User: The target is an SMI1/KNR4 family protein from Bacteroidota.

Target sequence: MMWFDKFEFFDKQPGLTEPIPEDLFTKPYSETELETLNKIRNLYPEGMAPDIIEIPKEIKIPEEYVELLRYCNGGGILNGDREFGYFSMTDIREMYIAYGFPFWAPEFLPIALNGGGKFYVYDFRKEQTPSILVVSSGNIGYDDDCWGFLGNTLEEVLNNTNNIEDVLD

Starting minibinder: MELLEELMKMMKDFEKKYRSGDLSPEDMEEFFKDFEELVDEFKDDDDFHDFSEKEFKFFVAFAIYIMNAIDEFIRRRR

Advisor: Every structure and outcome here is a computed prediction, with no binding measurements behind it.

User: What do p.Met11His, p.Phe56Leu and p.Lys57Arg do to the binder?

Advisor: This variant scores above the start and becomes the baseline. In helix 4, Arg57 keeps lysine's contacts with target Trp104 and Ile140 and adds a salt bridge to Asp143. Leu56 covers target Tyr44, Pro45 and Met48 as phenylalanine does. In helix 1, His11 gives up methionine's contact with target Ser137, which binder Tyr65 now meets. The salt bridge may help, but no mutation is tested alone.

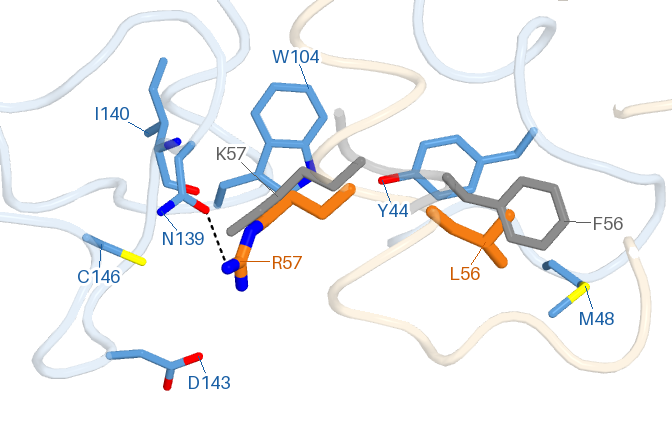
Binder p.Lys57Arg and p.Phe56Leu near target Tyr44, Met48, Trp104 and Asp143, with old side chains gray, new ones orange and target residues blue. Only one of the repeated predictions is pictured each time, with dashes for its possible hydrogen bonds; the description keeps to bonds found in a majority of the models.

User: What about p.Glu15Ser with p.Ala61Ser?

Advisor: The score is about level, so the baseline stays. Ser15 loses glutamate's salt bridge to target Lys118 and hydrogen bond to the Gly117 backbone, but also removes a negative charge near Glu165. Ser61, in helix 4, adds a hydrogen bond to the target's Gly138 backbone. Gains and losses may cancel.

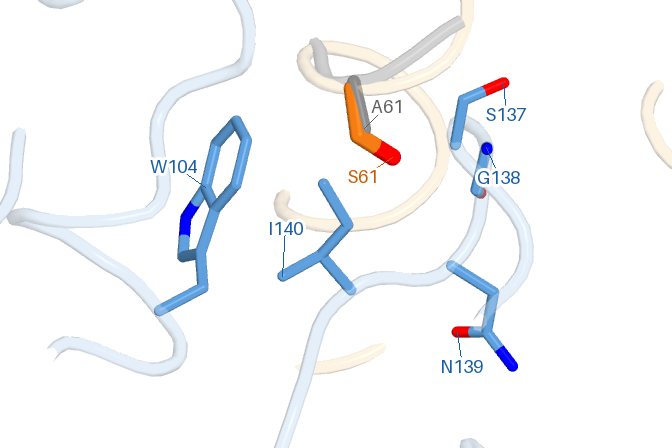
Binder p.Ala61Ser beside target Trp104 and Gly138.

User: And p.Glu15Tyr alone?

Advisor: It is predicted to bind worse and is dropped. Tyrosine lies against target Gly115 and Gly116, without the bonds to Gly117 and Lys118. Since the serine variant loses those too and holds level, the ring's bulk may be part of the cost.

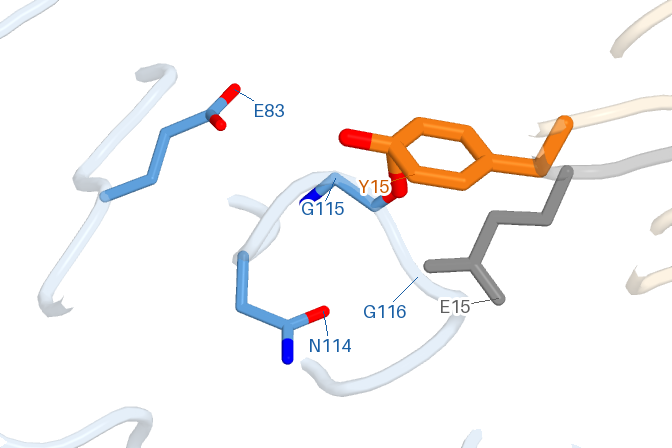
Binder p.Glu15Tyr near target Gly115 and Gly116, with the old binder overlaid on the new pose.

User: How do p.Arg57Glu, p.Ala63Asn and p.Tyr65Leu fare?

Advisor: They score far below the baseline and are discarded. No reliable binding arrangement emerges, so the new contacts are unknown. Glu57 would put an acid where arginine pairs with target Asp143, and Leu65 removes the ring that meets Gly117 and Ser137. Either could hurt, as could Asn63, replacing an alanine that only grazes target Leu43.

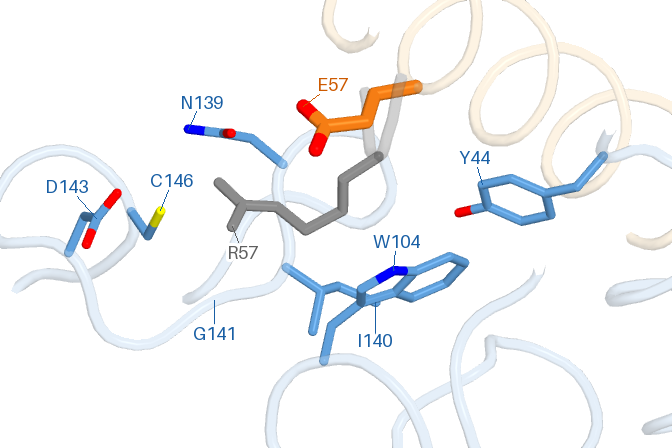
Binder p.Arg57Glu with target Trp104, Ile140 and Asp143.

User: What happens with p.Arg57Gly and p.Arg75Leu?

Advisor: The pair is predicted to diminish binding and is not kept. Gly57 loses the bonds to target Ile140 and Asp143 and hardly reaches Trp104; glycine also tends to destabilize helices. Arg75 only brushes target Glu94 and leucine makes no lasting contact, so position 57 is the likelier cause.

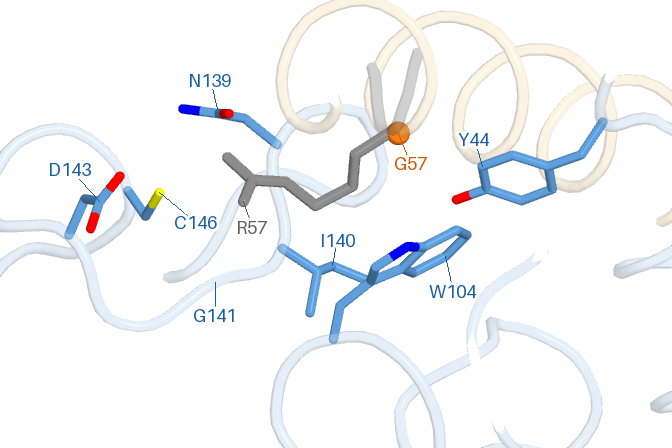
Binder p.Arg57Gly near target Tyr44, Trp104 and Asp143.

User: What does p.Glu15Asp do?

Advisor: It is predicted to boost binding and becomes the baseline. Aspartate keeps the bonds to target Gly117 and Lys118 and remains near Glu165. Around it, binder His11 settles against target Gly138, Tyr18 meets Gly116, and Tyr65 hydrogen-bonds to the Gly117 backbone, though Arg19 loses a salt bridge to Glu165. The shorter acid may let the binder sit closer to this glycine-rich loop.

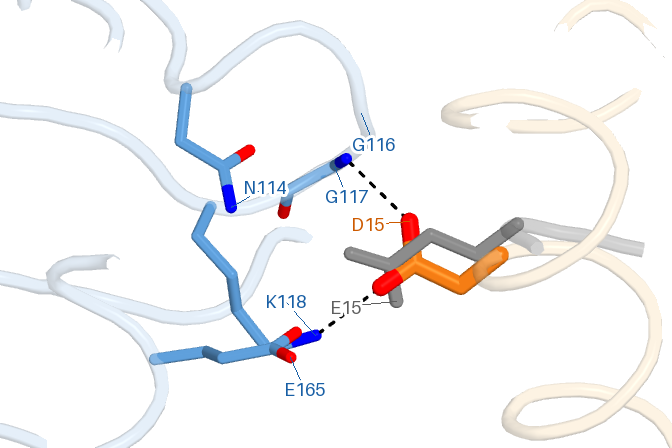
Binder p.Glu15Asp with target Gly117, Lys118 and Glu165.

User: How about p.Tyr18His, p.Arg19Ser and p.Tyr65Trp?

Advisor: This variant scores below the baseline and is set aside. His18 and Ser19 only skim the target's glycine loop, and arginine's hydrogen bonds to the Asp81 and Asn114 backbones disappear. Trp65 spreads onto target Tyr99, Leu113 and Gly116 but loses the hydrogen bond to Gly117. A looser hold by helix 1 may outweigh the broader ring contact.

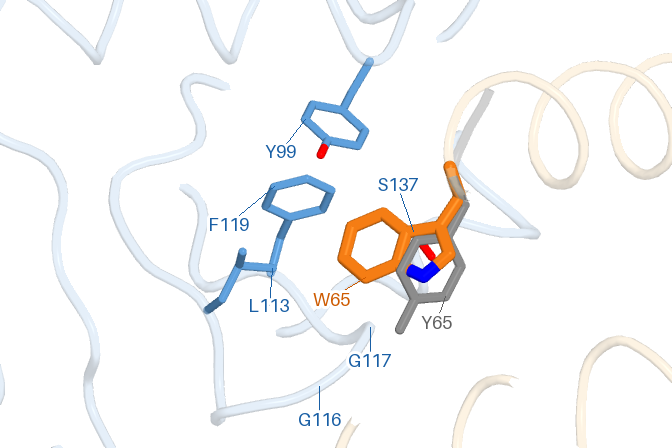
Binder p.Tyr65Trp among target Tyr99, Leu113, Gly117 and Ser137.

User: And p.Ala61Ile?

Advisor: Predicted binding is much worse, so alanine stays. Isoleucine keeps contact with target Trp104 and Gly138 and reaches Asn139 and Ile140, yet binder Asp15 loses its salt bridge to Lys118 and His11 leaves Gly138. The branched side chain probably crowds a tight spot and shifts the binder.

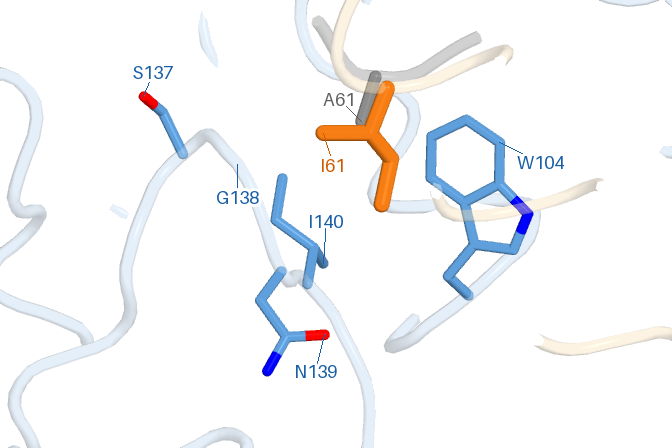
Binder p.Ala61Ile beside target Trp104, Gly138, Asn139 and Ile140.

User: What comes of p.Asp15Glu, p.Phe51Asp, p.Arg57Tyr and p.Arg75Asn?

Advisor: They score far below the baseline and are not carried forward. The binder's placement is too uncertain to read contacts from. Glu15 undoes a favorable change, and the others replace residues that, in this baseline, graze target Met48 (Phe51), hydrogen-bond to Asn139 and Ile140 (Arg57) and pair with Glu94 (Arg75). Their shares of the loss cannot be separated.

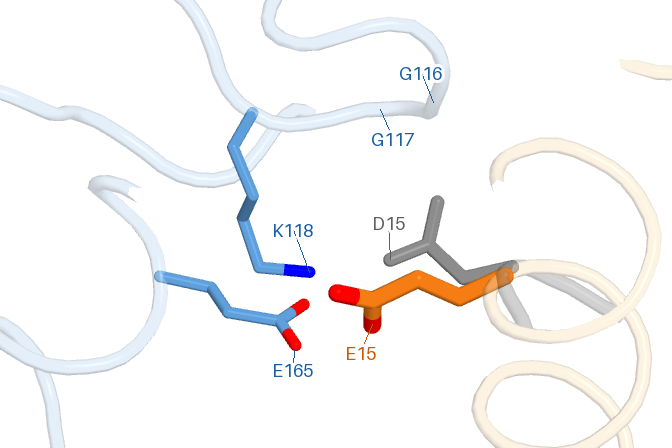
Binder p.Asp15Glu near target Gly117, Lys118 and Glu165, with the variant overlaid on the earlier design's pose.

User: What about p.Arg57Met, p.Tyr65Ile and p.Asn68Met?

Advisor: These are predicted to diminish binding sharply, and the baseline stands. Again no dependable pose is found. The original helix 4 residues all hydrogen-bond to the target: Arg57 to Asn139 and Ile140, Tyr65 to Gly117, and Asn68 to the Ala98 backbone. Hydrophobic replacements are poorly suited to those polar partners, which may explain the drop.

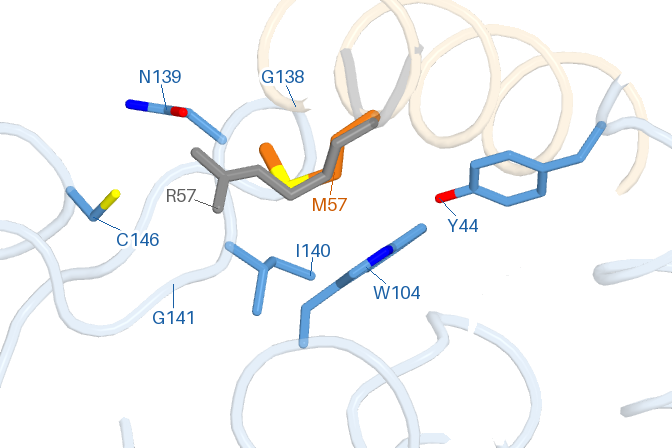
Binder p.Arg57Met near target Trp104, Asn139 and Ile140.

User: And p.Arg19Tyr, p.Phe48Ile and p.Tyr65His?

Advisor: The variant is predicted to bind worse and is left behind. Tyr19 trades arginine's hydrogen bonds for one to the target's Gly117 backbone, while binder Asp15 loses its hold on Gly117 and Lys118. His65 leaves target Gly117, touching Tyr99 and hydrogen-bonding to Ser137. Ile48, in helix 3, still meets target Pro45, so the rearrangement around the glycine loop seems the likelier cost.

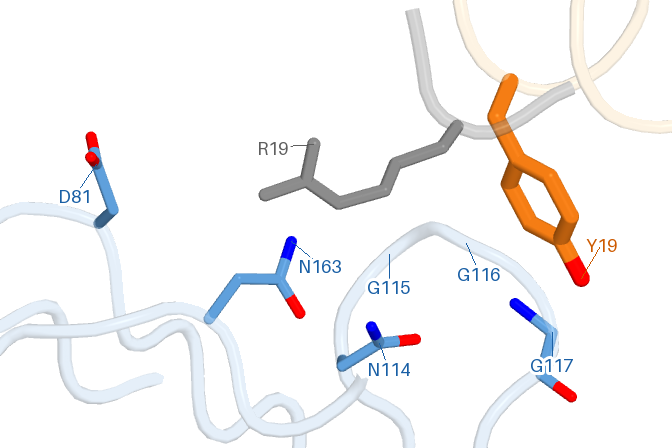
Binder p.Arg19Tyr by target Asp81, Asn114 and Gly117.

User: How do p.Phe59Ile, p.Ala61Val, p.Met67Val and p.Asn68Ala compare?

Advisor: They fall far below the baseline in score and are dropped. Ile59 and Val67 lose faint contacts with target Leu43, and Ala68 still touches Tyr99 but cannot hydrogen-bond to Ala98. Val61 keeps alanine's partners, though its branching may crowd them as isoleucine's appears to. No single cause is isolated.

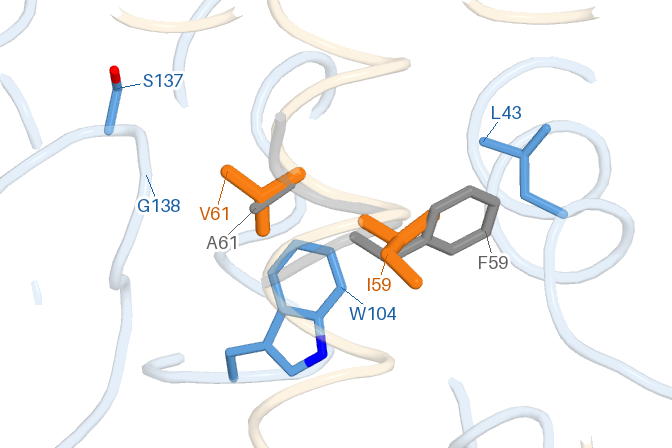
Binder p.Ala61Val and p.Phe59Ile near target Leu43, Trp104 and Gly138.

User: What does p.Arg57Tyr do by itself?

Advisor: It is predicted to bind far worse, so arginine stays. Tyrosine retains the contact with target Trp104 and the hydrogen bond to the Ile140 backbone, but loses the hydrogen bond to Asn139, and binder Phe58 leaves Gly138. A rigid, neutral ring seems a poor substitute for a flexible positive side chain near target Asp143. This mutation could explain much of the drop in the earlier variant containing it.

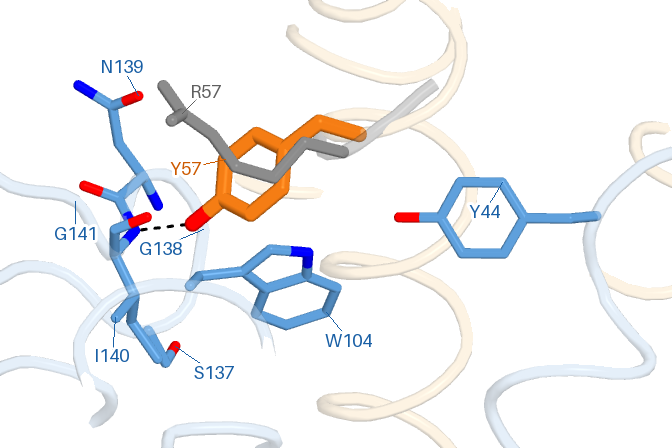
Binder p.Arg57Tyr with target Trp104, Asn139 and Ile140.

User: What about p.Ala61Ser, p.Ile64Val, p.Tyr65Trp and p.Phe73Glu?

Advisor: Together they score above the baseline and replace it. Ser61 stays against target Trp104 and hydrogen-bonds to the backbones of Asn139 and Ile140. Val64 keeps target Ile40 and Tyr99 but leaves Trp104. Trp65 covers target Gly117, Ser137 and Gly138, giving up tyrosine's hydrogen bond, and position 73 has no stable contact either way. Binder Arg19 regains its salt bridge to Glu165, while Asp15 loses its bond to Gly117. Ser61 and Trp65 each appear in earlier variants that bring no gain, so their value may depend on their neighbors.

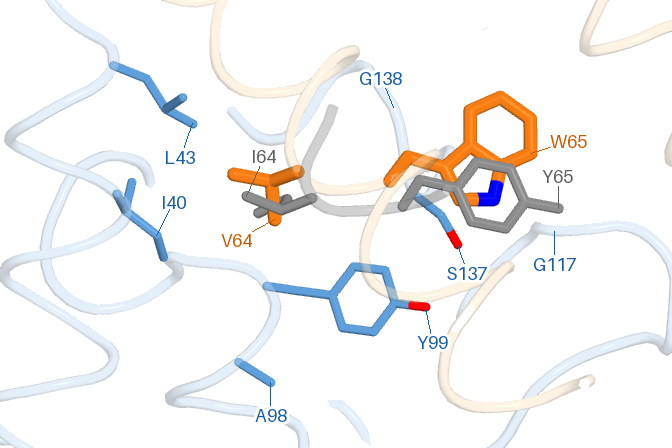
Binder p.Tyr65Trp and p.Ile64Val near target Ile40, Tyr99, Gly117 and Ser137.

User: And p.Arg19Ser with p.Phe59Met?

Advisor: This pair is predicted to boost binding and becomes the baseline. Ser19 exchanges the salt bridge with target Glu165 for a hydrogen bond to the Gly116 backbone. Met59 loses a slight touch on target Leu43, and binder Arg57 gains a hydrogen bond to Asn139. Ser19 also occurs in a lower-scoring variant, there with His18 instead of Tyr18, so context may matter, and the credit could belong to Met59.

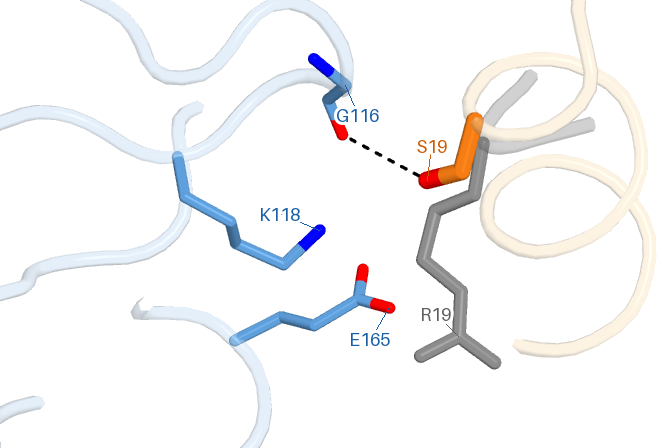
Binder p.Arg19Ser near target Gly116, Lys118 and Glu165.

User: What do p.Tyr18Leu, p.Arg57Asn, p.Ser61Arg and p.Asn68Leu do?

Advisor: They are predicted to bind much worse and are not kept. Leu18 loses the target's glycine loop. Asn57 swaps arginine's whole network, including the Asp143 salt bridge, for a hydrogen bond to target Tyr44. Arg61 bonds to target Asn139 and Ile140 but brings bulk to a seemingly tight site, and Leu68 loses the hydrogen bond to Ala98. Any of these may contribute.

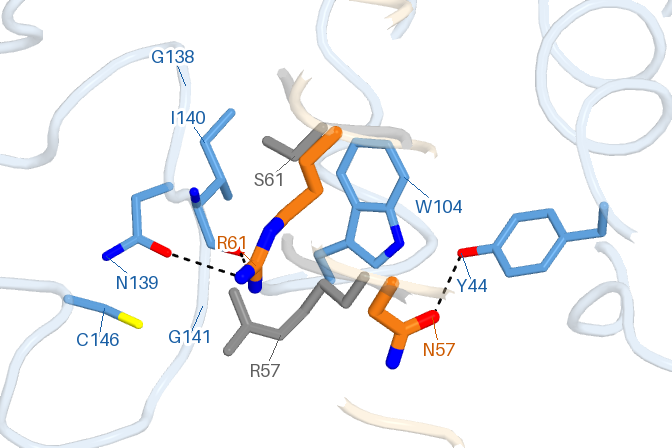
Binder p.Ser61Arg and p.Arg57Asn among target Tyr44, Trp104, Asn139 and Ile140.

User: Which design is best overall?

Advisor: The baseline that incorporates p.Arg19Ser and p.Phe59Met. It scores far above the start, and its interface is predicted with confidence.

Final sequence: MELLEELMKMHKDFDKKYSSGDLSPEDMEEFFKDFEELVDEFKDDDDFHDFSEKELRFMVSFAVWIMNAIDEEIRRRR

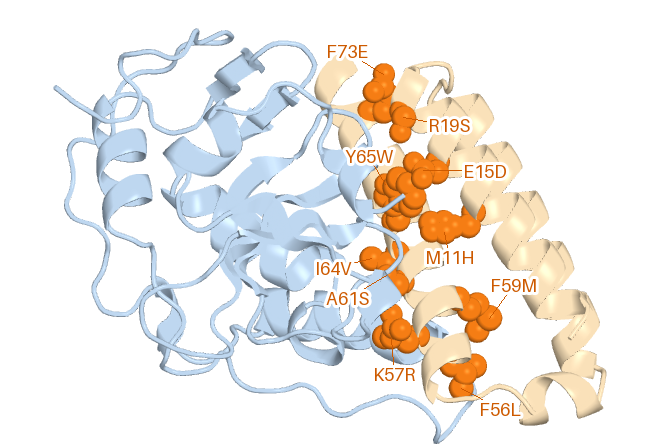
The whole final complex, with the target pale blue, the binder pale orange and side chains that differ from the start as orange spheres.

User: What does this target want from a binder?

Advisor: The predictions favor an interface carried by helix 4. Binder position 57 suits arginine, which lies against target Trp104 and bonds with Asn139, Ile140 and Asp143. Position 61 suits a small residue, alanine or serine. Hydrophobic Leu56, Val60 and Val64 cover the target patch of Ile40, Leu43, Tyr44, Pro45, Met48, Tyr99 and Trp104. The best design also has a large aromatic at 65 against target Gly117 and Ser137, Asn68 bonding to the Ala98 backbone, and Lys54 pairing with Asp145.

In helix 1, the predictions favor a short acid at 15 facing target Lys118, with Tyr18 and Ser19 along the glycine loop.

They disfavor tyrosine at 15 or 57 and isoleucine at 61, each tested alone. Less certainly, because the mutations come in groups, they argue against other neutral or acidic residues at 57, valine or arginine at 61, aliphatic residues at 65, and replacing Tyr18 or Asn68.